# Substitutions in a minibinder against a bacterial gamma-butyrobetaine hydroxylase-like N-terminal domain-containing protein

Target sequence: MSNMPISIKKVSPGLLKAEWSDGFSATIKIEKLRSECPCADCREKENETGKFVMPTIKMGKNDLKSLQPVGNYAVNPTWGDGHDTGIYPWEFIRIIFENYKLSEDEIFEFEQKNKNKPDIPGLNVRSN

Starting minibinder: GHLDAIIRLFYDLYREFKALRKKKKNPKAEREFRRIMRRFYRMVKEAEKKKRSGKPYGDLAAYRPLVMFFNMFRELIRELKKQAQ

The predicted pose of the binder on its target:
């Protein structure tokens, strides 16, 4: 059983693609990975959504800087706004990709909207 | 499946917690552990109900609370490791 992807890479600005040994592959918007952050702070803010919403727009909130391994079972993303407290089991990563998989048309549309917005290069998590 | 895999990871953290308990008693950590375990069991039972109902609404909604509790439990273990020297 492989819950760690064999490849996970930024494929264009704002898009993240992952492939698994069972043949599943998907591309998602990087903002969806951020929106699913399971840390306590993000969970608390989501639970309070109907009360008070301070519109806080931090530069780089959806800029994925790195994926730091946590043991052999999870990953800890770091983000351009400095957020780094979420621990995503690889099984949860797989579930996120399954639920947010973009169609080829959706990828094309997203790339057209974002073609002039270069991303931070060099994000690569290898499974070998 | 996915539920079984996440439950397995949670029990791996439980094993680590038990090992830290042997080194040093911490009543606050024991209370937090019991609280986390009660909520975890409730959510596992709810997830099992959704699987049996024949009307599942996306794996993501079923797993978010479990992964959030995994993050909480991991943080408890990190705090205990700071204290264990």

All structures and outcomes described here are computational predictions about the binding interface, not measurements.

## Serine in place of Gly1, arginine in place of His2 and Glu46, proline in place of Leu60

Should the binder carry these substitutions, its predicted affinity falls below that of the starting design, which remains the template. In the binder's third helix, Leu60 rests against target Glu36, Phe92, Ile95, Asn99 and Tyr100. Proline, shorter and poorly suited to helices, loses both aromatic partners. That loss may outweigh the salt bridges that Arg2, in the first helix, forms with target Glu91 and Glu98. Ser1 and Arg46 make no lasting contact.

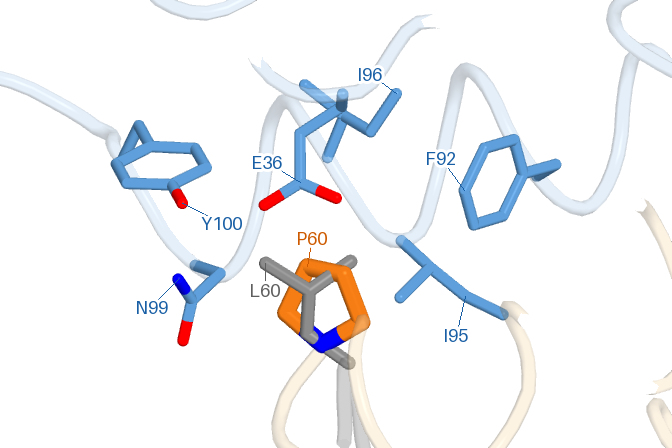
Proline (new side chain, orange) replaces Leu60 (old side chain, gray) near target Phe92, Ile95 and Tyr100 (blue). Only one of the repeated predictions is pictured each time, with dashes for its possible hydrogen bonds; the text goes by what most predictions agree on, which may be fewer bonds.

## Valine in place of His2, tyrosine in place of Arg8, alanine in place of Val67, phenylalanine in place of Met68

For this variant, the model expects binding to fall. Valine cannot make His2's hydrogen bonds to target Glu91 and Glu98, and the small Ala67 no longer reaches target Pro89. Phe68 adds a contact with target Ala40, apparently too little to compensate, while Tyr8 stays off the interface.

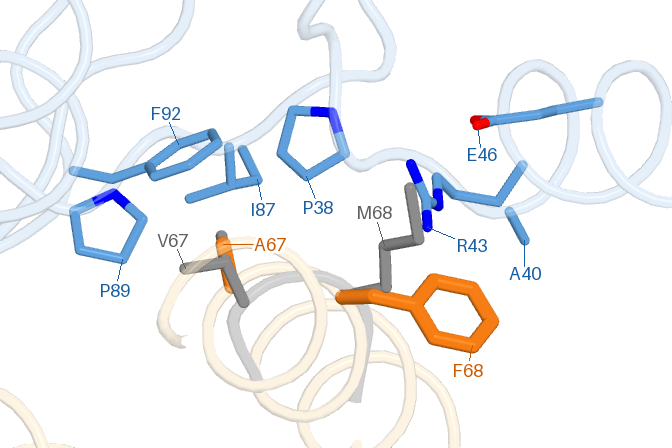
Alanine replaces Val67 and phenylalanine replaces Met68 near target Pro38, Arg43 and Pro89.

## Arginine in place of His2, proline in place of Leu60, histidine in place of Arg74

Predicted binding with these substitutions worsens sharply, and no reliable complex emerges. Proline again removes the leucine's broad packing, while histidine alters the residue lying against target Ile87. Without a dependable structure, their contributions cannot be separated.

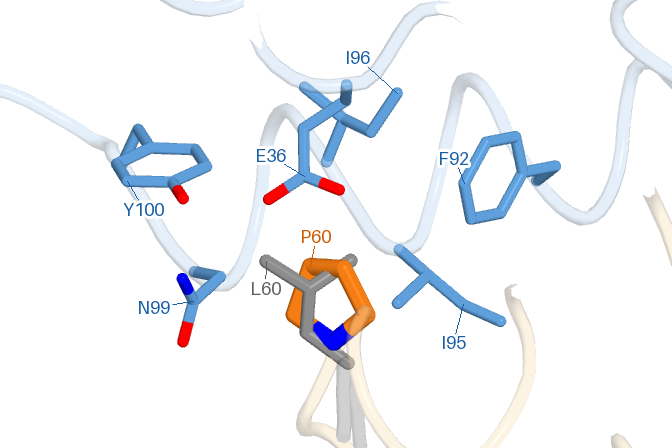
Proline replaces Leu60 beside target Glu36, Phe92 and Tyr100.

## Methionine in place of Phe10, leucine in place of Lys50, proline in place of Leu60, isoleucine in place of Phe70

Should the binder carry this set, its modelled affinity falls. Pro60 lacks the contact with target Tyr100. Ile70 keeps target Pro89 but loses the phenylalanine's packing against target Tyr73, although binder Arg74 now hydrogen-bonds to that tyrosine. Positions 10 and 50 lie off the interface, so reduced packing against aromatic rings is a plausible cause.

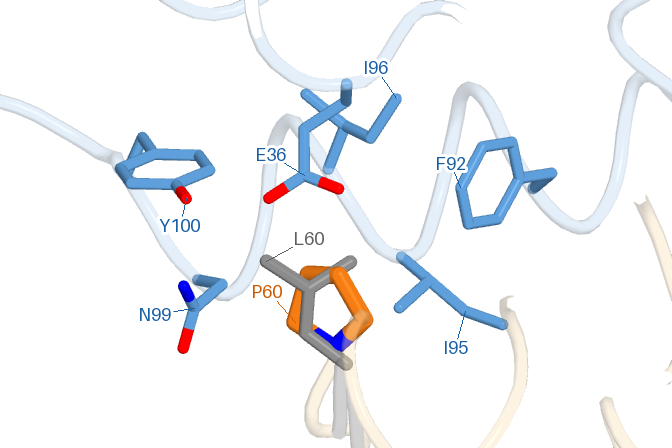
Proline replaces Leu60 near target Ile95, Asn99 and Tyr100.

## Methionine in place of Leu60, aspartate in place of Arg64, valine in place of Met72, proline in place of Arg74

For these substitutions, the model expects binding to fall steeply and cannot place the binder with confidence. The template's Arg64 forms a salt bridge with target Glu36, which aspartate would probably repel. Proline lacks a backbone amide hydrogen and may also distort the third helix.

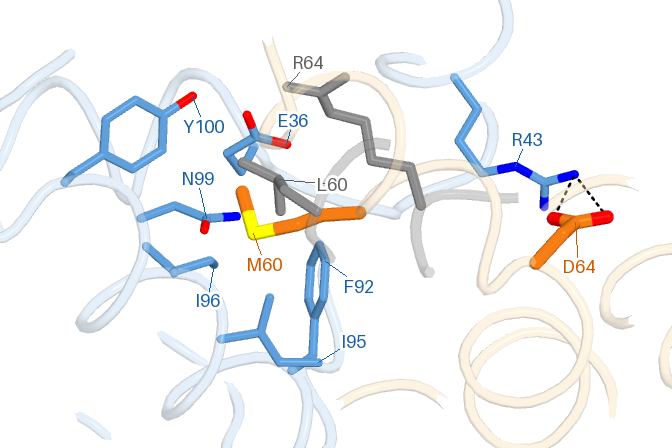
Methionine replaces Leu60 and aspartate replaces Arg64 near target Glu36, Arg43 and Phe92.

## Tyrosine in place of Ala5 and Phe70, glycine in place of Leu60, phenylalanine in place of Arg74

Computed binding with this combination worsens greatly, leaving the arrangement of the complex uncertain. Glycine offers no side chain to the largely nonpolar patch under Leu60. Tyrosine may also crowd target Glu91, against which the small Ala5 sits.

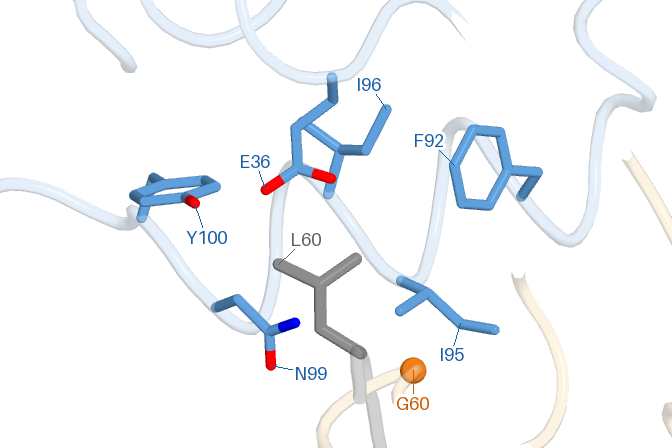
Glycine replaces Leu60 opposite target Phe92, Ile95 and Tyr100.

## Isoleucine in place of Arg8, tyrosine in place of Phe70, phenylalanine in place of Asn71, proline in place of Arg74

Should the binder carry these changes, its predicted affinity drops steeply, with no trustworthy binding mode. The template's Asn71 lies against target Pro38 and Ile87 and hydrogen-bonds to the latter's backbone. A phenyl ring cannot supply that bond, though the nearby proline could equally be responsible.

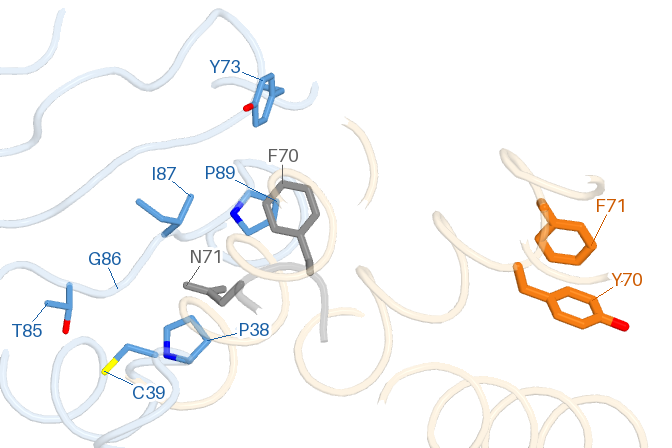
Phenylalanine replaces Asn71 and tyrosine replaces Phe70 near target Tyr73, Ile87 and Pro89, with the variant overlaid on the template's pose.

## Alanine in place of Arg8, methionine in place of Leu13, serine in place of Arg64 and Arg74

For this variant, the model expects far weaker binding and finds no convincing complex. Arg8 and Leu13 only graze the target. The serines seem likelier causes, since a short, neutral side chain can reproduce neither Arg64's salt bridge to target Glu36 nor, probably, Arg74's reach to target Ile87.

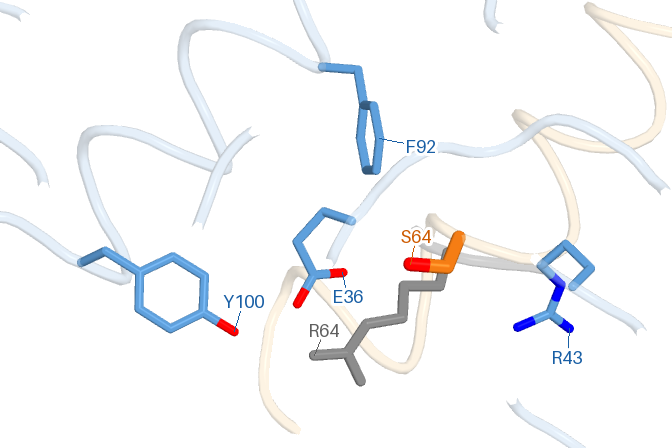
Serine replaces Arg64 near target Glu36 and Arg43.

## Arginine in place of His2, valine in place of Leu9, serine in place of Asp59, proline in place of Leu60

Predicted binding with these substitutions worsens severely, and the binder's placement is unreliable. Leu9 normally reaches from the first helix to target Tyr73 and Pro89. Shortening it alongside Leu60 may loosen both contacting helices at once. The starting design is still the template.

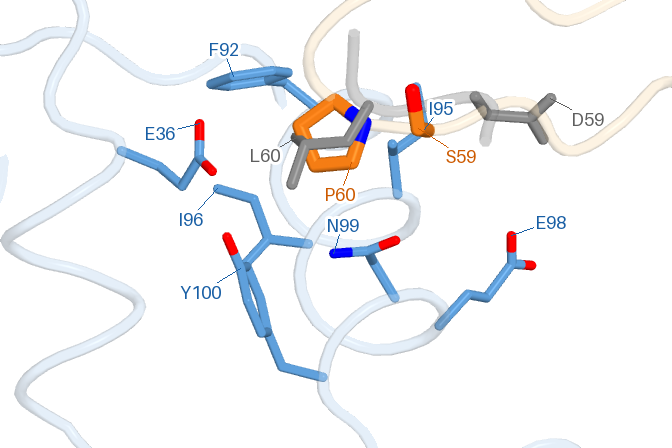
Proline replaces Leu60 and serine replaces Asp59 near target Ile95, Glu98 and Asn99.

## Arginine in place of His2, phenylalanine in place of Ile6, isoleucine in place of Asp12, alanine in place of Leu20

Should the binder carry these first-helix substitutions, its predicted affinity rises. Arg2 turns histidine's hydrogen bonds with target Glu91 and Glu98 into salt bridges, despite approaching the positive target Arg94. The larger Phe6 retains target Glu91 and also reaches Ile95. Ile12 packs against target Tyr73, where aspartate had no stable contact, and Ala20 stays clear of the target.

Charge pairing and wider nonpolar packing plausibly share the gain, although no substitution is isolated, and Arg2 has also appeared in variants predicted to bind less well. All four pass into the new template.

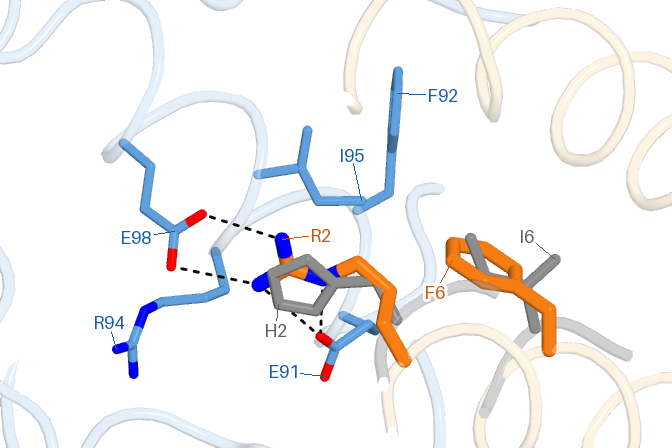
Arginine replaces His2 and phenylalanine replaces Ile6 near target Glu91, Ile95 and Glu98.

## Valine in place of Met68, leucine in place of Phe69, histidine in place of Arg74

For these third-helix substitutions, the model expects binding to rise. The compact, branched Val68 keeps methionine's contact with target Arg43 and adds Pro38, which may explain the gain. His74 preserves packing against target Ile87, so histidine here is compatible with a well-defined complex. Leu69 makes no lasting contact, and binder Ala5 slips away from target Glu91. This variant becomes the template.

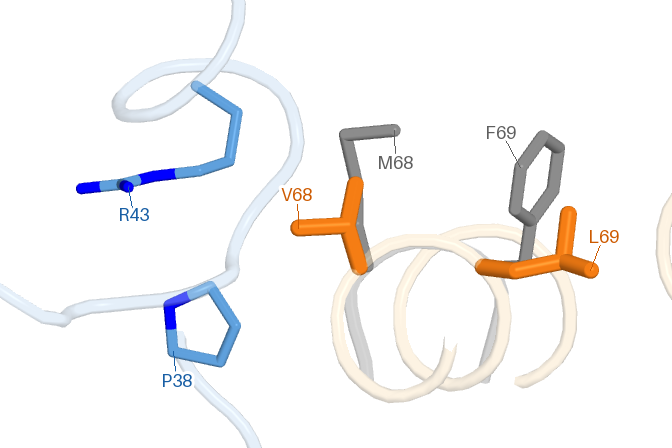
Valine replaces Met68 and leucine replaces Phe69 near target Pro38 and Arg43.

## Serine in place of Asn26, proline in place of Leu60, methionine in place of Val68

Modelled binding with these changes worsens relative to the new template. Pro60 again misses target Tyr100, and the restored methionine gives up target Pro38. Ser26 sits in a loop outside the interface, so the lost packing is the likelier explanation.

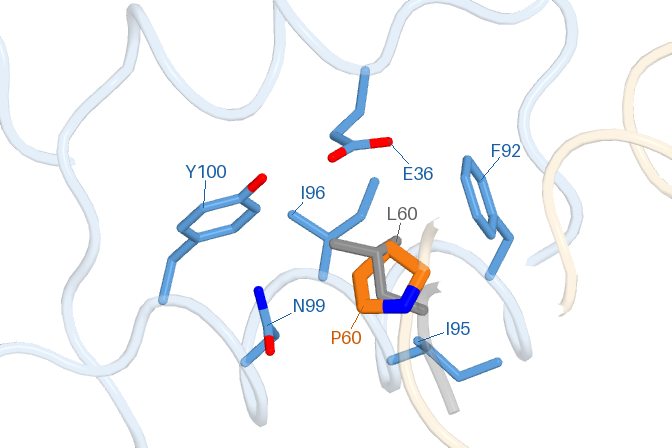
Proline replaces Leu60 facing target Phe92, Asn99 and Tyr100.

## Asparagine in place of Arg8, proline in place of Leu60, methionine in place of Val68

Should the binder carry this set, its computed affinity falls. Pro60 loses target Phe92 as well as Tyr100, Met68 again lacks target Pro38, and Asn8 does not engage the target. The similar outcome with a different third substitution points to the shared pair, without distinguishing between them.

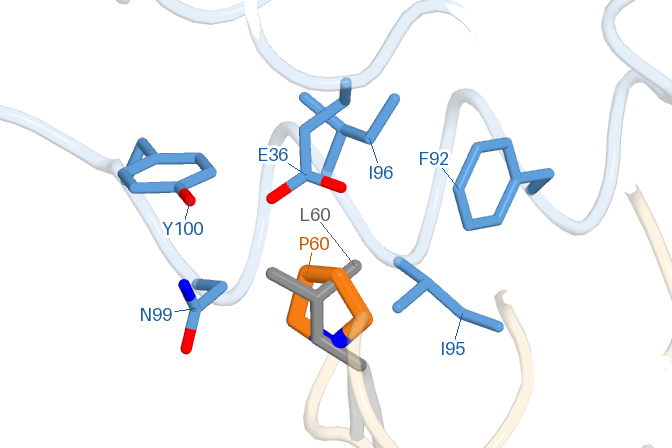
Proline replaces Leu60 alongside target Glu36, Phe92 and Tyr100.

## Threonine in place of Leu9, leucine in place of Ile12, valine in place of Leu60

For this variant, the model expects binding to fall. The shorter, polar Thr9 keeps target Tyr73 but loses Pro89, a possible cause. Leu12 still meets that tyrosine. Val60 retains all the leucine's partners and adds a backbone hydrogen bond to target Asn99, so its contacts do not explain the decline.

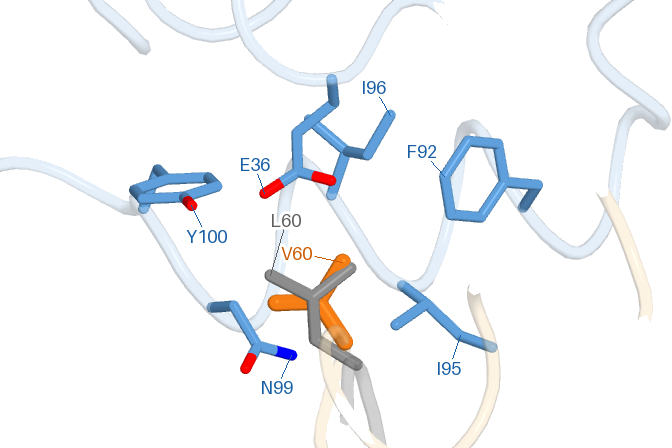
Valine replaces Leu60 near target Phe92, Ile95 and Asn99.

## Glutamate in place of Arg2, methionine in place of Phe6, tryptophan in place of Glu16, phenylalanine in place of Leu60

Predicted binding with these substitutions worsens sharply. Glu2 forfeits the salt bridges and brings negative charge close to target Glu98. Met6 leaves target Glu91 and Ile95, and Trp16 finds no stable partner. Phe60 extends the leucine's contacts to target Ile96, but any benefit seems overwhelmed by the losses along the first helix.

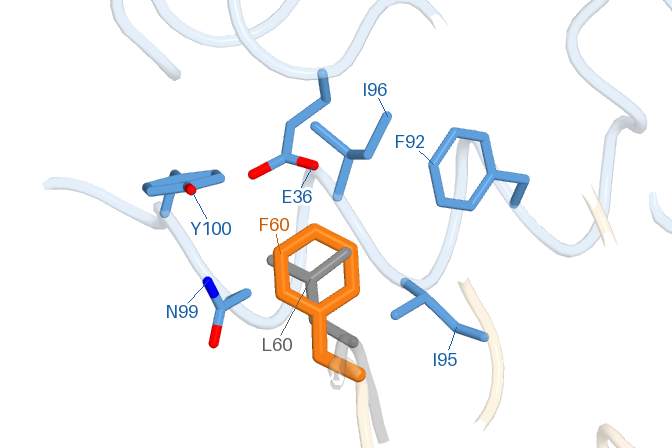
Phenylalanine replaces Leu60 near target Phe92, Ile96 and Tyr100.

## Glutamate in place of Arg2, proline in place of Asp59, valine in place of Tyr63, isoleucine in place of Val68

Should the binder carry these changes, its predicted affinity falls. Glu2 again loses the salt bridges to target Glu91 and Glu98, probably an important cost. Pro59 only brushes target Ile95, against which aspartate packed, and binder Phe6 loses that residue too. Val63 adds target Phe92 and Ile68 keeps valine's partners, but the template is retained.

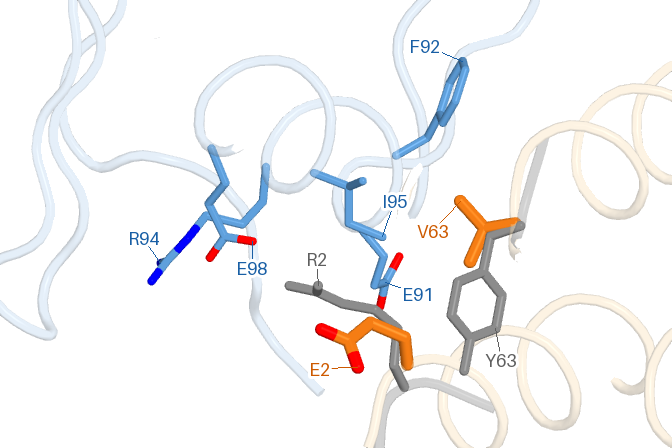
Glutamate replaces Arg2 and valine replaces Tyr63 near target Glu91, Phe92 and Glu98.

## The resulting design and what the predictions favor

The best design carries Arg2, Phe6, Ile12, Ala20, Val68, Leu69 and His74. Its interface is confidently modelled, and it is predicted to bind far better than the starting design.

Final sequence: GRLDAFIRLFYILYREFKAARKKKKNPKAEREFRRIMRRFYRMVKEAEKKKRSGKPYGDLAAYRPLVVLFNMFHELIRELKKQAQ

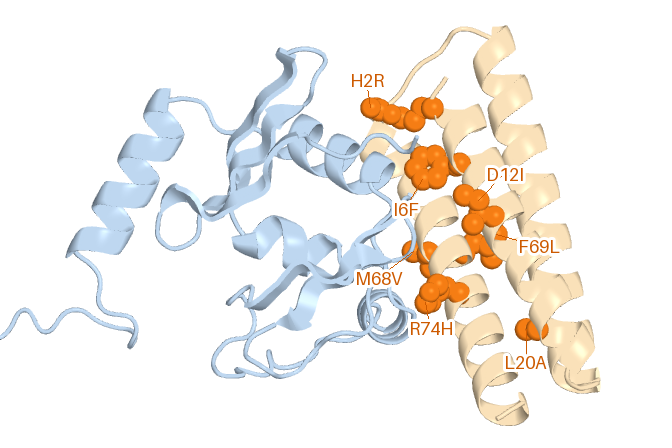
The whole final complex shows the target in pale blue, the binder in pale orange and the substituted side chains as orange spheres.

Because substitutions always come in groups, preferences at single positions are inferences. In the first helix, the predictions favor a positive side chain at position 2, facing target Glu91 and Glu98, and sizeable nonpolar residues at 6, 9 and 12 to cover target Ile95, Pro89 and Tyr73.

In the third helix, they favor leucine at 60 against target Phe92, Ile95 and Tyr100, and arginine at 64 opposite target Glu36. Valines at 67 and 68 suit target Pro38, and phenylalanine at 70 spans target Tyr73 and Pro89. Asparagine at 71 supplies a hydrogen bond to the backbone of target Ile87, against which histidine or arginine at 74 can pack.

The predictions disfavor proline in the third helix, acidic residues at 2 or 64, and shorter side chains at 9, 60, 67 or 70.